# Designing a binder against a DUF952 domain-containing protein from *Streptomyces*

Target sequence: MLFHVVPLDDWLHAPDRPYAPRALAEEGFIPCTADEELALAVADAHFRDAVGPVMALMIDERRLDARVCWEPAPRIHGRVNRSAVAGMLEVRRDADGRAVEFALWS

Starting binder: MSEREERLAEEVLELADAVARRIPGGIELKMYLDWVLRKVVEEGESLAFVRELRARPREHAEALRENSEPIFDRLERIAA

Here is the predicted structure of the unmutated complex.
């Protein structure tokens, strides 16, 4: 299972097309984490100023069309087909924008 | 919360549920709008907050924009 932190607005930008964040165009890959705790730390470090909801995508590598490189950290080398997302976790943030926990989203 | 605001909140939940299966991204749109409702009702977020979220671009998601309009109308009335 791969985790990718994203503002929900960015996920909803083009909902009928494969997901292609700015990082893919700029870096050539989509940065991910291998575990939930590290994903929460990423949200805390980089998404404090996000106005809308912030989510961690749970991406099943077995459903993913793009290649994954695992070293030094998991990276997706292409767009994410939406069928590869097994679930989403809401990043709960406090008044200062600090990421404090995940909530399961149904 | 007033009786009117409670009715508006129930309408938001109902309309968001109705959108969830009709269009691509509808489930995620429902998640988004439920999140906005929580911010307004439980955290007291302002009308300006709701308007900022409403104005965010969705360049390739006209169906999401169109289906969210009556729901944002209600969210703004709750936040007013």
């Amino acid at each position: 299972m791969l985790f990718h932190v994203v503002p929900l607005d960015d996920w909803l930008h083009a909902p009928d097309r494969p997901y292609a964040p700015r990082a893919l165009a700029e870096e050539g890959f989509i940065p991910c984490t291998a575990d939930e705790e590290l994903a929460l730390a990423v949200a805390d470090a980089h998404f404090r100023d996000a106005v809308g909801p912030v989510m961690a995508l749970m991406i099943d590598e077995r459903r993913l069309d793009a290649r994954v490189c695992w070293e030094p950290a998991p990276r997706i080398h292409g767009r994410v087909n939406r069928s590869a997302v097994a679930g989403m976790l809401e990043v709960r943030r406090d008044a200062d924008g600090r990421a404090v926990e995940f909530a399961l989203w149904s | 919360m007033s009786e009117r605001e409670e009715r508006l909140a129930e309408e938001v939940l109902e309309l968001a549920d109705a959108v969830a299966r009709r269009i691509p991204g509808g489930i995620e749109l429902k998640m988004y709008l439920d999140w906005v409702l929580r911010k307004v009702v439980e955290e007291g977020e302002s009308l300006a907050f709701v308007r900022e979220l409403r104005a965010r671009p969705r360049e390739h998601a006209e169906a999401l924009r169109e289906n969210s309009e009556p729901i944002f109308d209600r969210l703004e009335r709750i936040a007013a």

Every structure and every binding outcome below was computed, not measured, so each effect is best read as a prediction.

## Step 1: M31R/W35F/F49Y/R77E

The M31R/W35F/F49Y/R77E variant showed improved predicted binding compared with the starting design, the first baseline. On the binder's helix 2, M31 had packed on the target's M88 and W105; R31 kept only W105. W35 had packed on the target's G52 and P53 and hydrogen-bonded to E90; F35 kept the packing alone. On helix 3, F49 had only grazed the target's V51, whereas Y49 packed against it. Position 77, on helix 4, had no steady contact either way. The contacts do not show which mutation mattered. All four were carried forward into the new baseline.

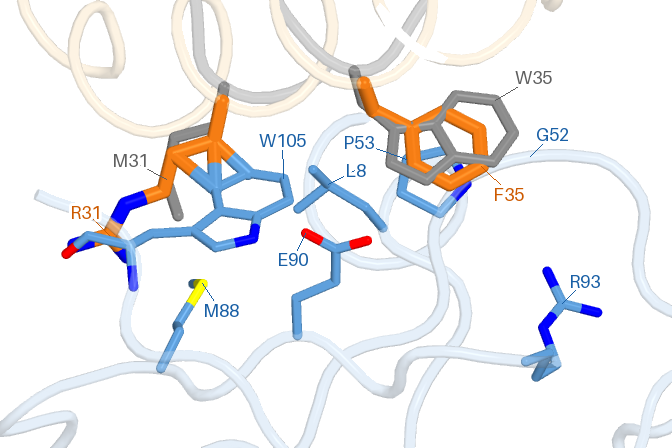
Close-up of M31R and W35F, with old side chains gray, new ones orange and the target's residues blue, among them G52, P53, E90 and W105. Here and below, any dashes link polar atoms that lie close in one sampled model; some don't hold up in repeat predictions, and the text doesn't count them.

## Step 2: E28Y/R38K/Y49Q/R58F

Scored together, E28Y/R38K/Y49Q/R58F gave a clear verdict: a large predicted loss. In the baseline, the binder's E28 packed on the target's W11, L12 and M88, R38 formed a salt bridge with E90, Y49 packed on V51, and R58 paired with D9 while touching L12. The model found no reliable placement for the variant, so its new contacts cannot be read. One possible factor is that Q49 lacks the ring that lay against V51. The baseline stayed as it was.

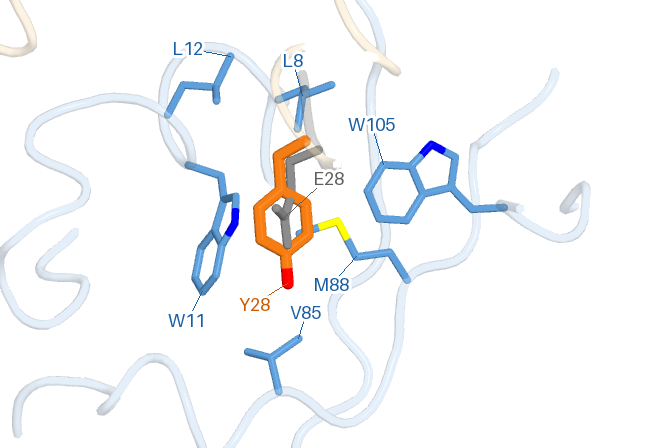
Close-up of E28Y beside the target's W11, L12 and M88.

## Step 3: F35N/Y49R/H60S/L64V

As a result of F35N/Y49R/H60S/L64V, much predicted affinity toward the target was lost. The binder's F35 had packed on the target's G52 and P53, Y49 on V51, and L64 of helix 4 on P15; H60, in the loop before helix 4, only brushed P15, D16 and R17. The variant had no dependable modelled pose. Polar N35 probably suits the G52/P53 surface less well than a hydrophobic ring, but the four changes cannot be separated. The baseline was kept.

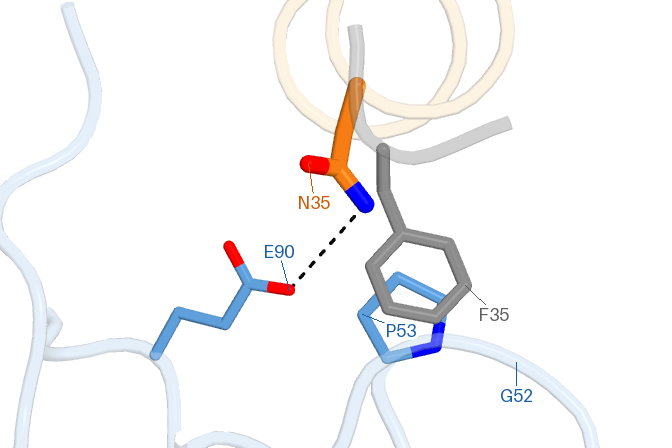
Close-up of F35N beside the target's G52, P53 and E90.

## Step 4: E28N/R31K/E52R/H60F

Introducing E28N/R31K/E52R/H60F gave a steep decline in predicted binding. On the binder's helix 2, E28 had covered the target's W11, L12 and M88, and R31 had packed on W105. E52 on helix 3 and H60 in the loop made only light contacts, E52 with V51. The model left the variant's position uncertain. N28 is shorter than E28 and may cover less of that surface, though this is only one candidate among four. The baseline did not change.

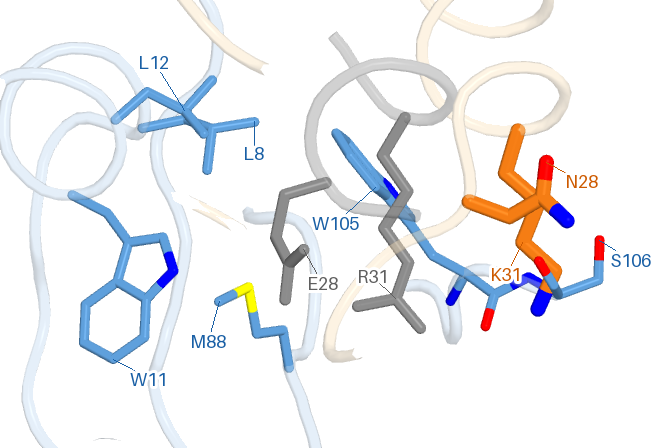
E28N and R31K laid onto the earlier design's pose, near the target's W11, L12, M88 and W105.

## Step 5: Y32M/D34R

Predicted binding by the Y32M/D34R variant trailed that of the baseline by a wide margin. Y32, on the binder's helix 2, had packed on the target's L8, D9, L12 and P53 and hydrogen-bonded to D9. M32 kept L8, D9 and P53 but lost L12 and the hydrogen bond. D34 had no steady contact, and R34 merely grazed S106. The likeliest cost is the missing hydrogen bond, which methionine's side chain cannot replace. The baseline stood.

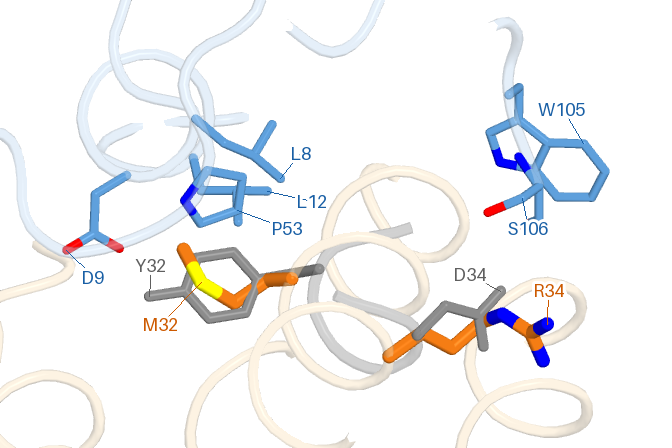
Close-up of Y32M and D34R, with the target's L8, D9, L12, P53 and S106.

## Step 6: L53F/R56P/E59R/A61S

Engineered into the baseline, L53F/R56P/E59R/A61S was predicted to loosen binding greatly. On the binder's helix 3, L53 had packed on the target's V51 and G52, while R56 formed a salt bridge with D9 and its side chain hydrogen-bonded to V51's backbone. In the following loop, E59 hydrogen-bonded to H13 and A61 packed on P15. The variant's pose was unresolved. P56 has no positive charge to offer D9, a plausible contributor. None of the four was carried forward.

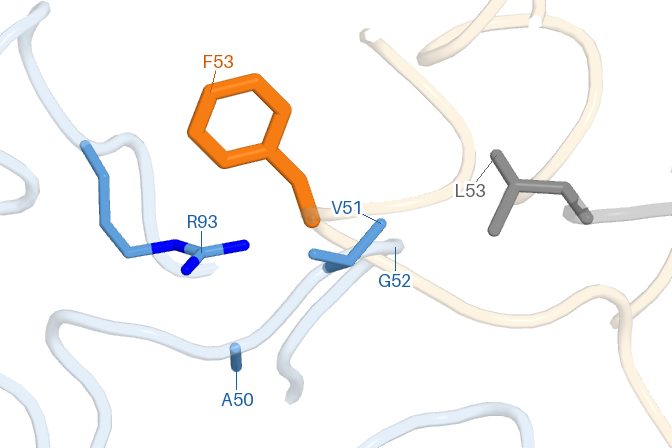
L53F laid onto the earlier design's pose, near the target's V51 and G52.

## Step 7: F35L/E52M/L53I/E59Q

The F35L/E52M/L53I/E59Q variant showed strongly reduced predicted binding. The binder's F35 had packed on the target's G52 and P53, L53 on V51 and G52, and E59 on H13, with hydrogen bonds there too; E52 only skimmed V51. No trustworthy arrangement emerged for the replacements. L35 is still hydrophobic but has no aromatic ring, which may matter against G52 and P53. The baseline was retained.

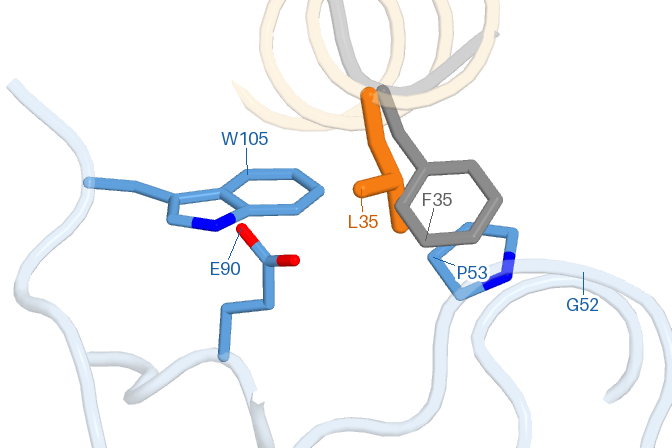
F35L laid onto the earlier design's pose, near the target's G52, P53 and E90.

## Step 8: E52L/R56Y/R58A/A61I

Scored as a set, E52L/R56Y/R58A/A61I returned a large predicted loss. Two of the binder's helix 3 arginines, R56 and R58, had formed salt bridges with the target's D9, and R58 also packed on L12. E52 lightly met V51, and A61 packed on P15. The modelled pose was too uncertain to show what replaced these contacts. Removing both positive charges near D9 is a reasonable suspect. The baseline remained in place.

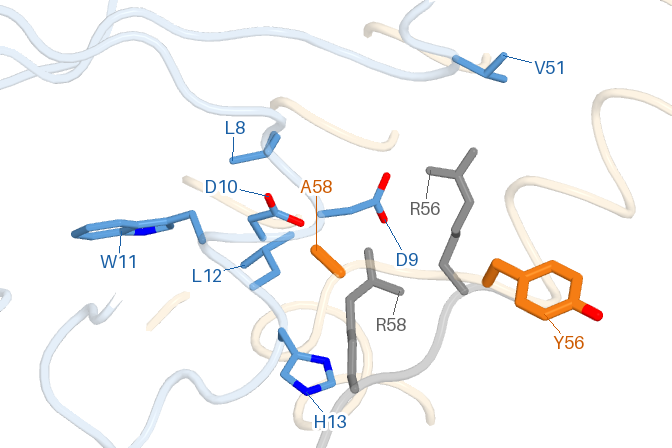
R56Y and R58A laid onto the earlier design's pose, near the target's D9, L12 and V51.

## Step 9: R31M/R38E

As a result of R31M/R38E, some predicted affinity toward the target was lost. Here the pose was readable. M31 packed on the target's M55, M88 and W105, more residues than R31 had reached. E38, also on the binder's helix 2, gave up the salt bridge with the target's E90 and formed one with R92 instead. A negative side chain near negatively charged E90 may explain the decline despite the extra packing. Neither mutation was kept.

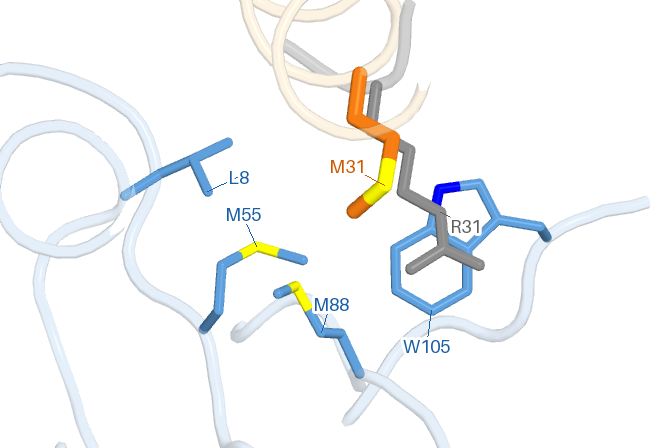
Close-up of R31M beside the target's M55, M88 and W105.

## Step 10: E28Y/Y32F/F35H/L64M

Introducing E28Y/Y32F/F35H/L64M produced a large decline in predicted binding. Y28 packed on the target's W11, M88 and W105 but no longer on L12. F32 kept L12 and P53 while losing L8, D9 and the hydrogen bond to D9. H35 still packed on G52 and P53, and M64 touched L12 as well as P15. Phenylalanine is tyrosine without the hydroxyl, so the lost hydrogen bond is a likely part of the cost. The baseline was unchanged.

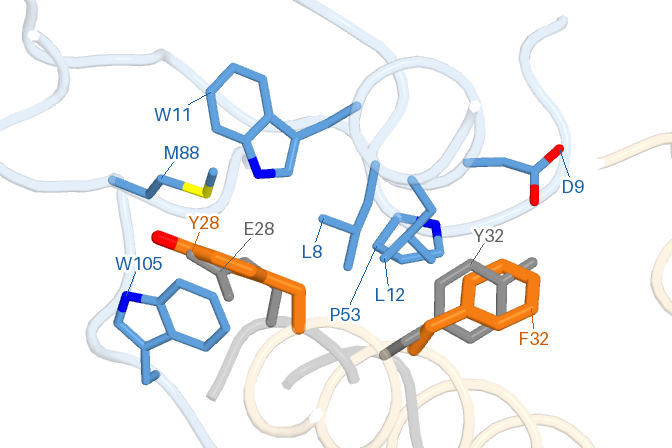
Close-up of E28Y and Y32F, with the target's D9, W11, L12, M88 and W105.

## Step 11: Y32L/E52D/R58N/L64H

Predicted binding by the Y32L/E52D/R58N/L64H variant fell far short of the baseline's. Lost from the binder were Y32, with its packing and its hydrogen bond to the target's D9; R58, with its salt bridge to D9; and L64, which packed on P15. E52 had made only slight contact with V51. The model gave no clear view of the new contacts. L32 cannot form the hydrogen bond Y32 made, which may account for some of the loss. The baseline carried on.

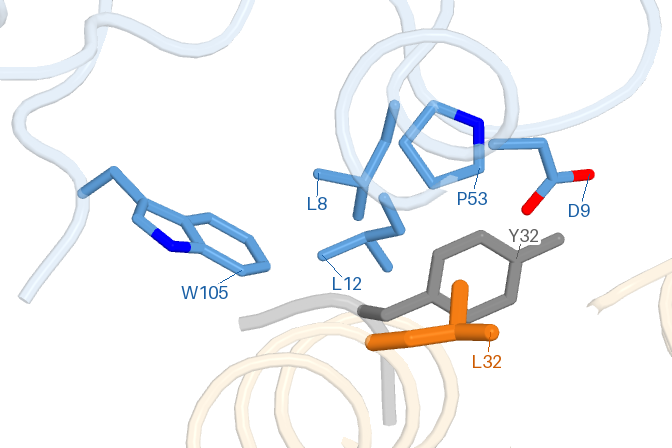
Close-up of Y32L beside the target's L8, D9, L12 and P53.

## Step 12: Y32M/E59G

Engineered into the baseline, Y32M/E59G was predicted to loosen binding severely. Y32 had joined packing on the target's L8, D9, L12 and P53 to a hydrogen bond with D9. E59, in the binder's loop, had packed on and hydrogen-bonded to H13. The variant's pose could not be relied on. M32 again lacks the means to replace the D9 hydrogen bond, but E59G may have contributed. Both were dropped.

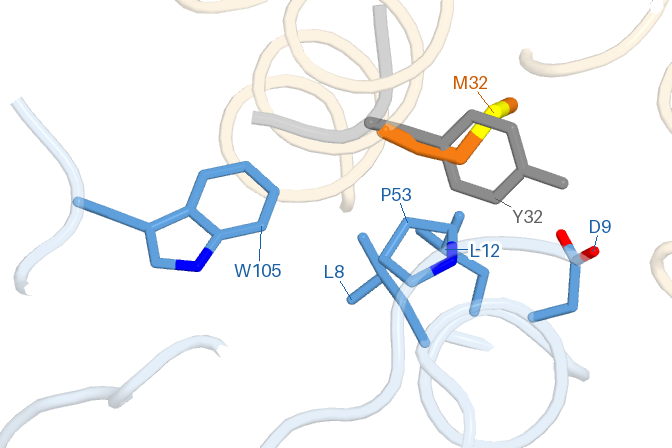
Close-up of Y32M beside the target's L8, D9, L12 and P53.

## Step 13: P57F/L64V

The P57F/L64V variant showed improved predicted binding to the target. At the end of the binder's helix 3, P57's backbone had hydrogen-bonded to the target's H13; F57 instead packed on L12. On helix 4, V64 packed on L12 where L64 had packed on P15. R58 lost its salt bridge with D9 and its contact with L12. Two hydrophobic side chains meeting L12 may have more than offset that. L64V had also appeared in step 3's failed set, so its company matters. Both mutations entered the new baseline.

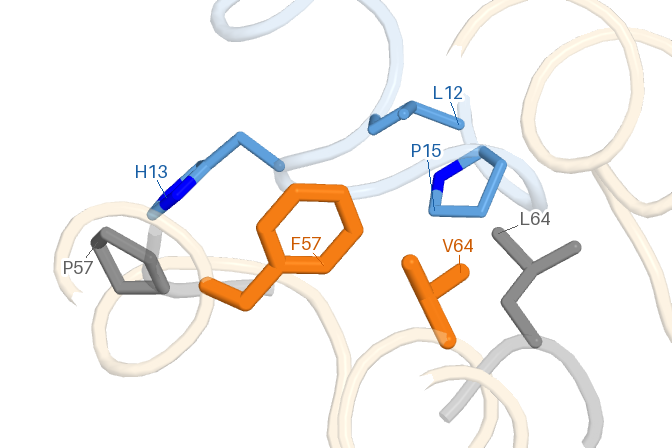
Close-up of P57F and L64V, with the target's L12, H13 and P15.

## Step 14: R31Y/E52A

Scored against the new baseline, R31Y/E52A came out neutral, with predicted binding about the same. R31 had packed on the target's W105, and its side chain had hydrogen-bonded to W105's backbone. Y31 kept the packing without the hydrogen bond. A52 lost even E52's faint contact with V51. An aromatic side chain is a sensible partner for W105, which may be why little changed. The baseline was left alone.

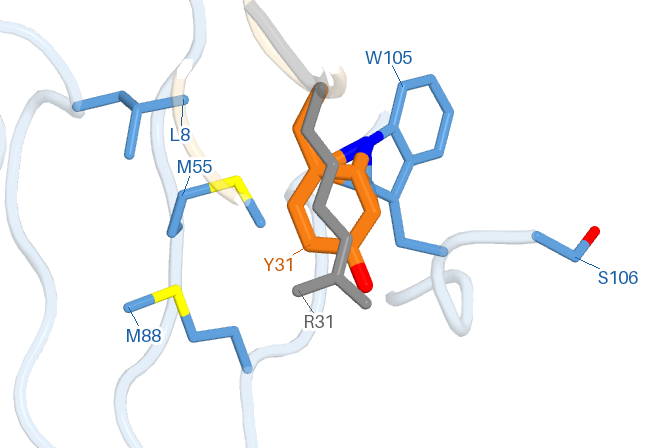
Close-up of R31Y beside the target's W105, M55 and M88.

## Step 15: R31T/Y32V/F35W/H60R

As a result of R31T/Y32V/F35W/H60R, predicted affinity toward the target dropped sharply. R31 had held the target's W105, Y32 had packed around and hydrogen-bonded to D9, and F35 had packed on G52 and P53. H60 had come to pack on D9 and L12 and hydrogen-bond to D9. The model could not place the variant convincingly. V32 is smaller than tyrosine and cannot make its hydrogen bond, one likely weakness. The baseline was not replaced.

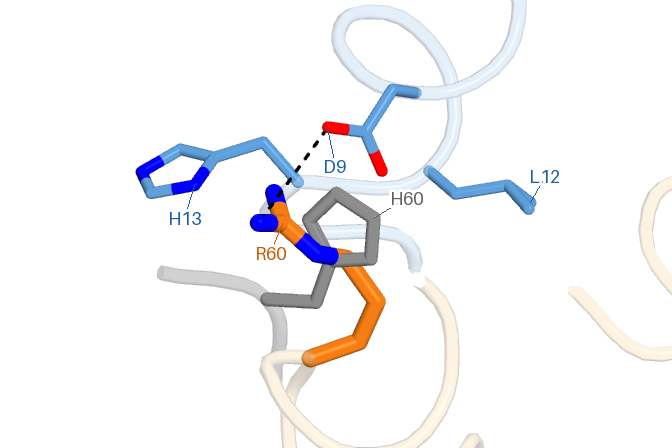
Close-up of H60R beside the target's D9, L12 and H13.

## Step 16: E52R/E59G

Introducing E52R/E59G gave an improvement in predicted binding. On the binder's helix 3, R52 packed on the target's V51, which E52 had hardly reached. G59 lost the backbone hydrogen bond E59 had made to H13 and only grazed that residue. Elsewhere, F35 added contact with E90, and E28 and L29 both packed on L12. R52's longer side chain may help it cover V51. Each mutation had earlier sat in a failed set, E52R in step 4 and E59G in step 12. Both now joined the baseline.

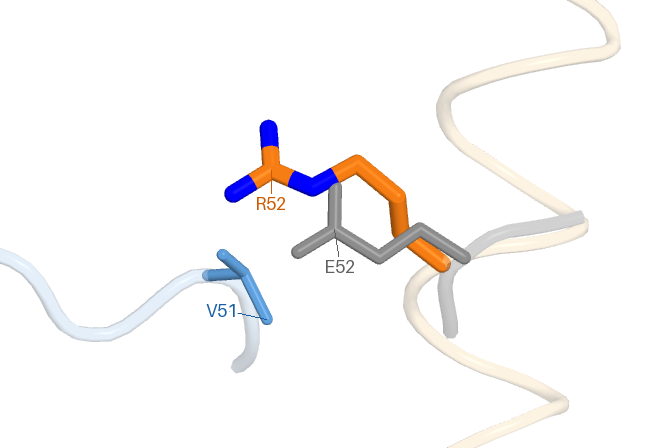
Close-up of E52R beside the target's V51.

## Step 17: Y32M/D34R

Predicted binding by the Y32M/D34R variant, the pair from step 5 tried on the newer baseline, trailed that baseline, though not by the wide margin seen before. M32 now packed on all four of Y32's target neighbors, L8, D9, L12 and P53, but did not hydrogen-bond to D9. Position 34 had no steady contact before or after. With the packing kept, the missing hydrogen bond is the natural suspect. The baseline held.

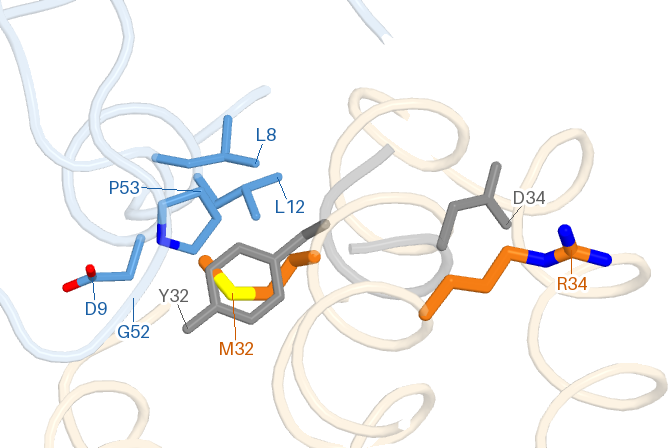
Close-up of Y32M and D34R, with the target's L8, D9, L12 and P53.

## Step 18: G25T/F35P/R56F/A61V

Engineered into the baseline, G25T/F35P/R56F/A61V was predicted to loosen binding drastically. The binder's G25 had barely met the target's L12 and P15. F35 had packed on G52, P53 and E90, R56 had formed a salt bridge with D9, and A61 had shared a backbone-to-backbone hydrogen bond with H13. No firm pose was available for the variant. F56 cannot offer D9 a positive charge, a probable but unisolated cost. The baseline was unaltered.

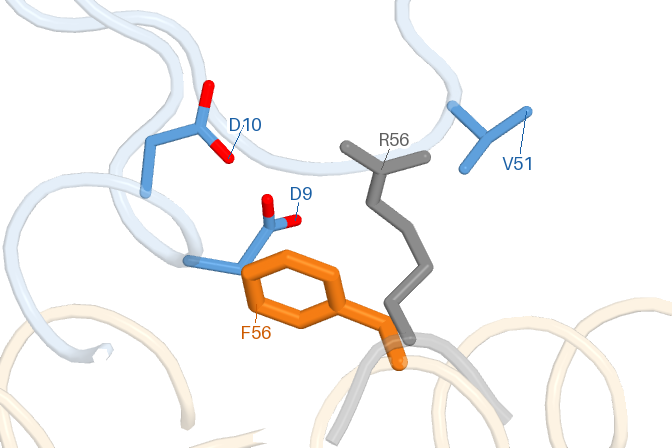
R56F laid onto the earlier design's pose, near the target's D9 and V51.

## The final design

The overall best was the step 16 design, predicted to bind far better than the starting one. It carries M31R/W35F/F49Y/E52R/P57F/E59G/L64V/R77E.

Final binder: MSEREERLAEEVLELADAVARRIPGGIELKRYLDFVLRKVVEEGESLAYVRRLRARFRGHAEAVRENSEPIFDRLEEIAA

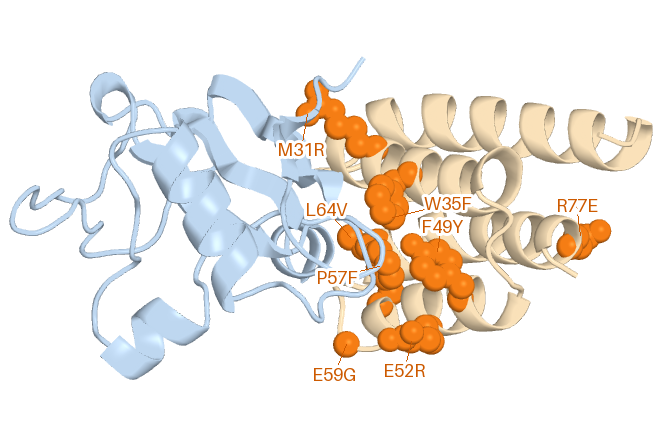
The whole final complex, with the target pale blue, the binder pale orange and the side chains that differ from the start shown as orange spheres.

## What this target wants from a binder

The predictions favor a binder whose helix 2 carries much of the interface. Position 32 gives the most consistent signal: tyrosine packs on the target's L8, D9, L12 and P53 and hydrogen-bonds to D9, and every set replacing it with M, F, L or V was predicted to be worse. Position 35 wants a large aromatic side chain on G52 and P53. Both W and F served there, while sets with N, L, H or P fell far behind. Position 38 favors a positive charge facing E90, so glutamate is best avoided. Position 31 should cover W105, where R and Y looked about equal. At position 28, glutamate remains the safest choice, since sets with Y or N did badly.

On helix 3, keep R56 for its salt bridge with D9; sets that removed its charge all lost heavily. R58 seems less essential, because its own salt bridge disappeared in an improved design. Y49, R52 and L53 together address V51, and F57 offers a hydrophobic surface to L12. V64, on helix 4, packs on P15 in the final model. H60, in the loop, is worth keeping, since sets with S, F or R there all failed.

These lessons keep some doubt, because no mutation was tried alone. E52R, E59G and L64V each appeared in both a failed set and an improved one, so a poor result for a group does not condemn every member.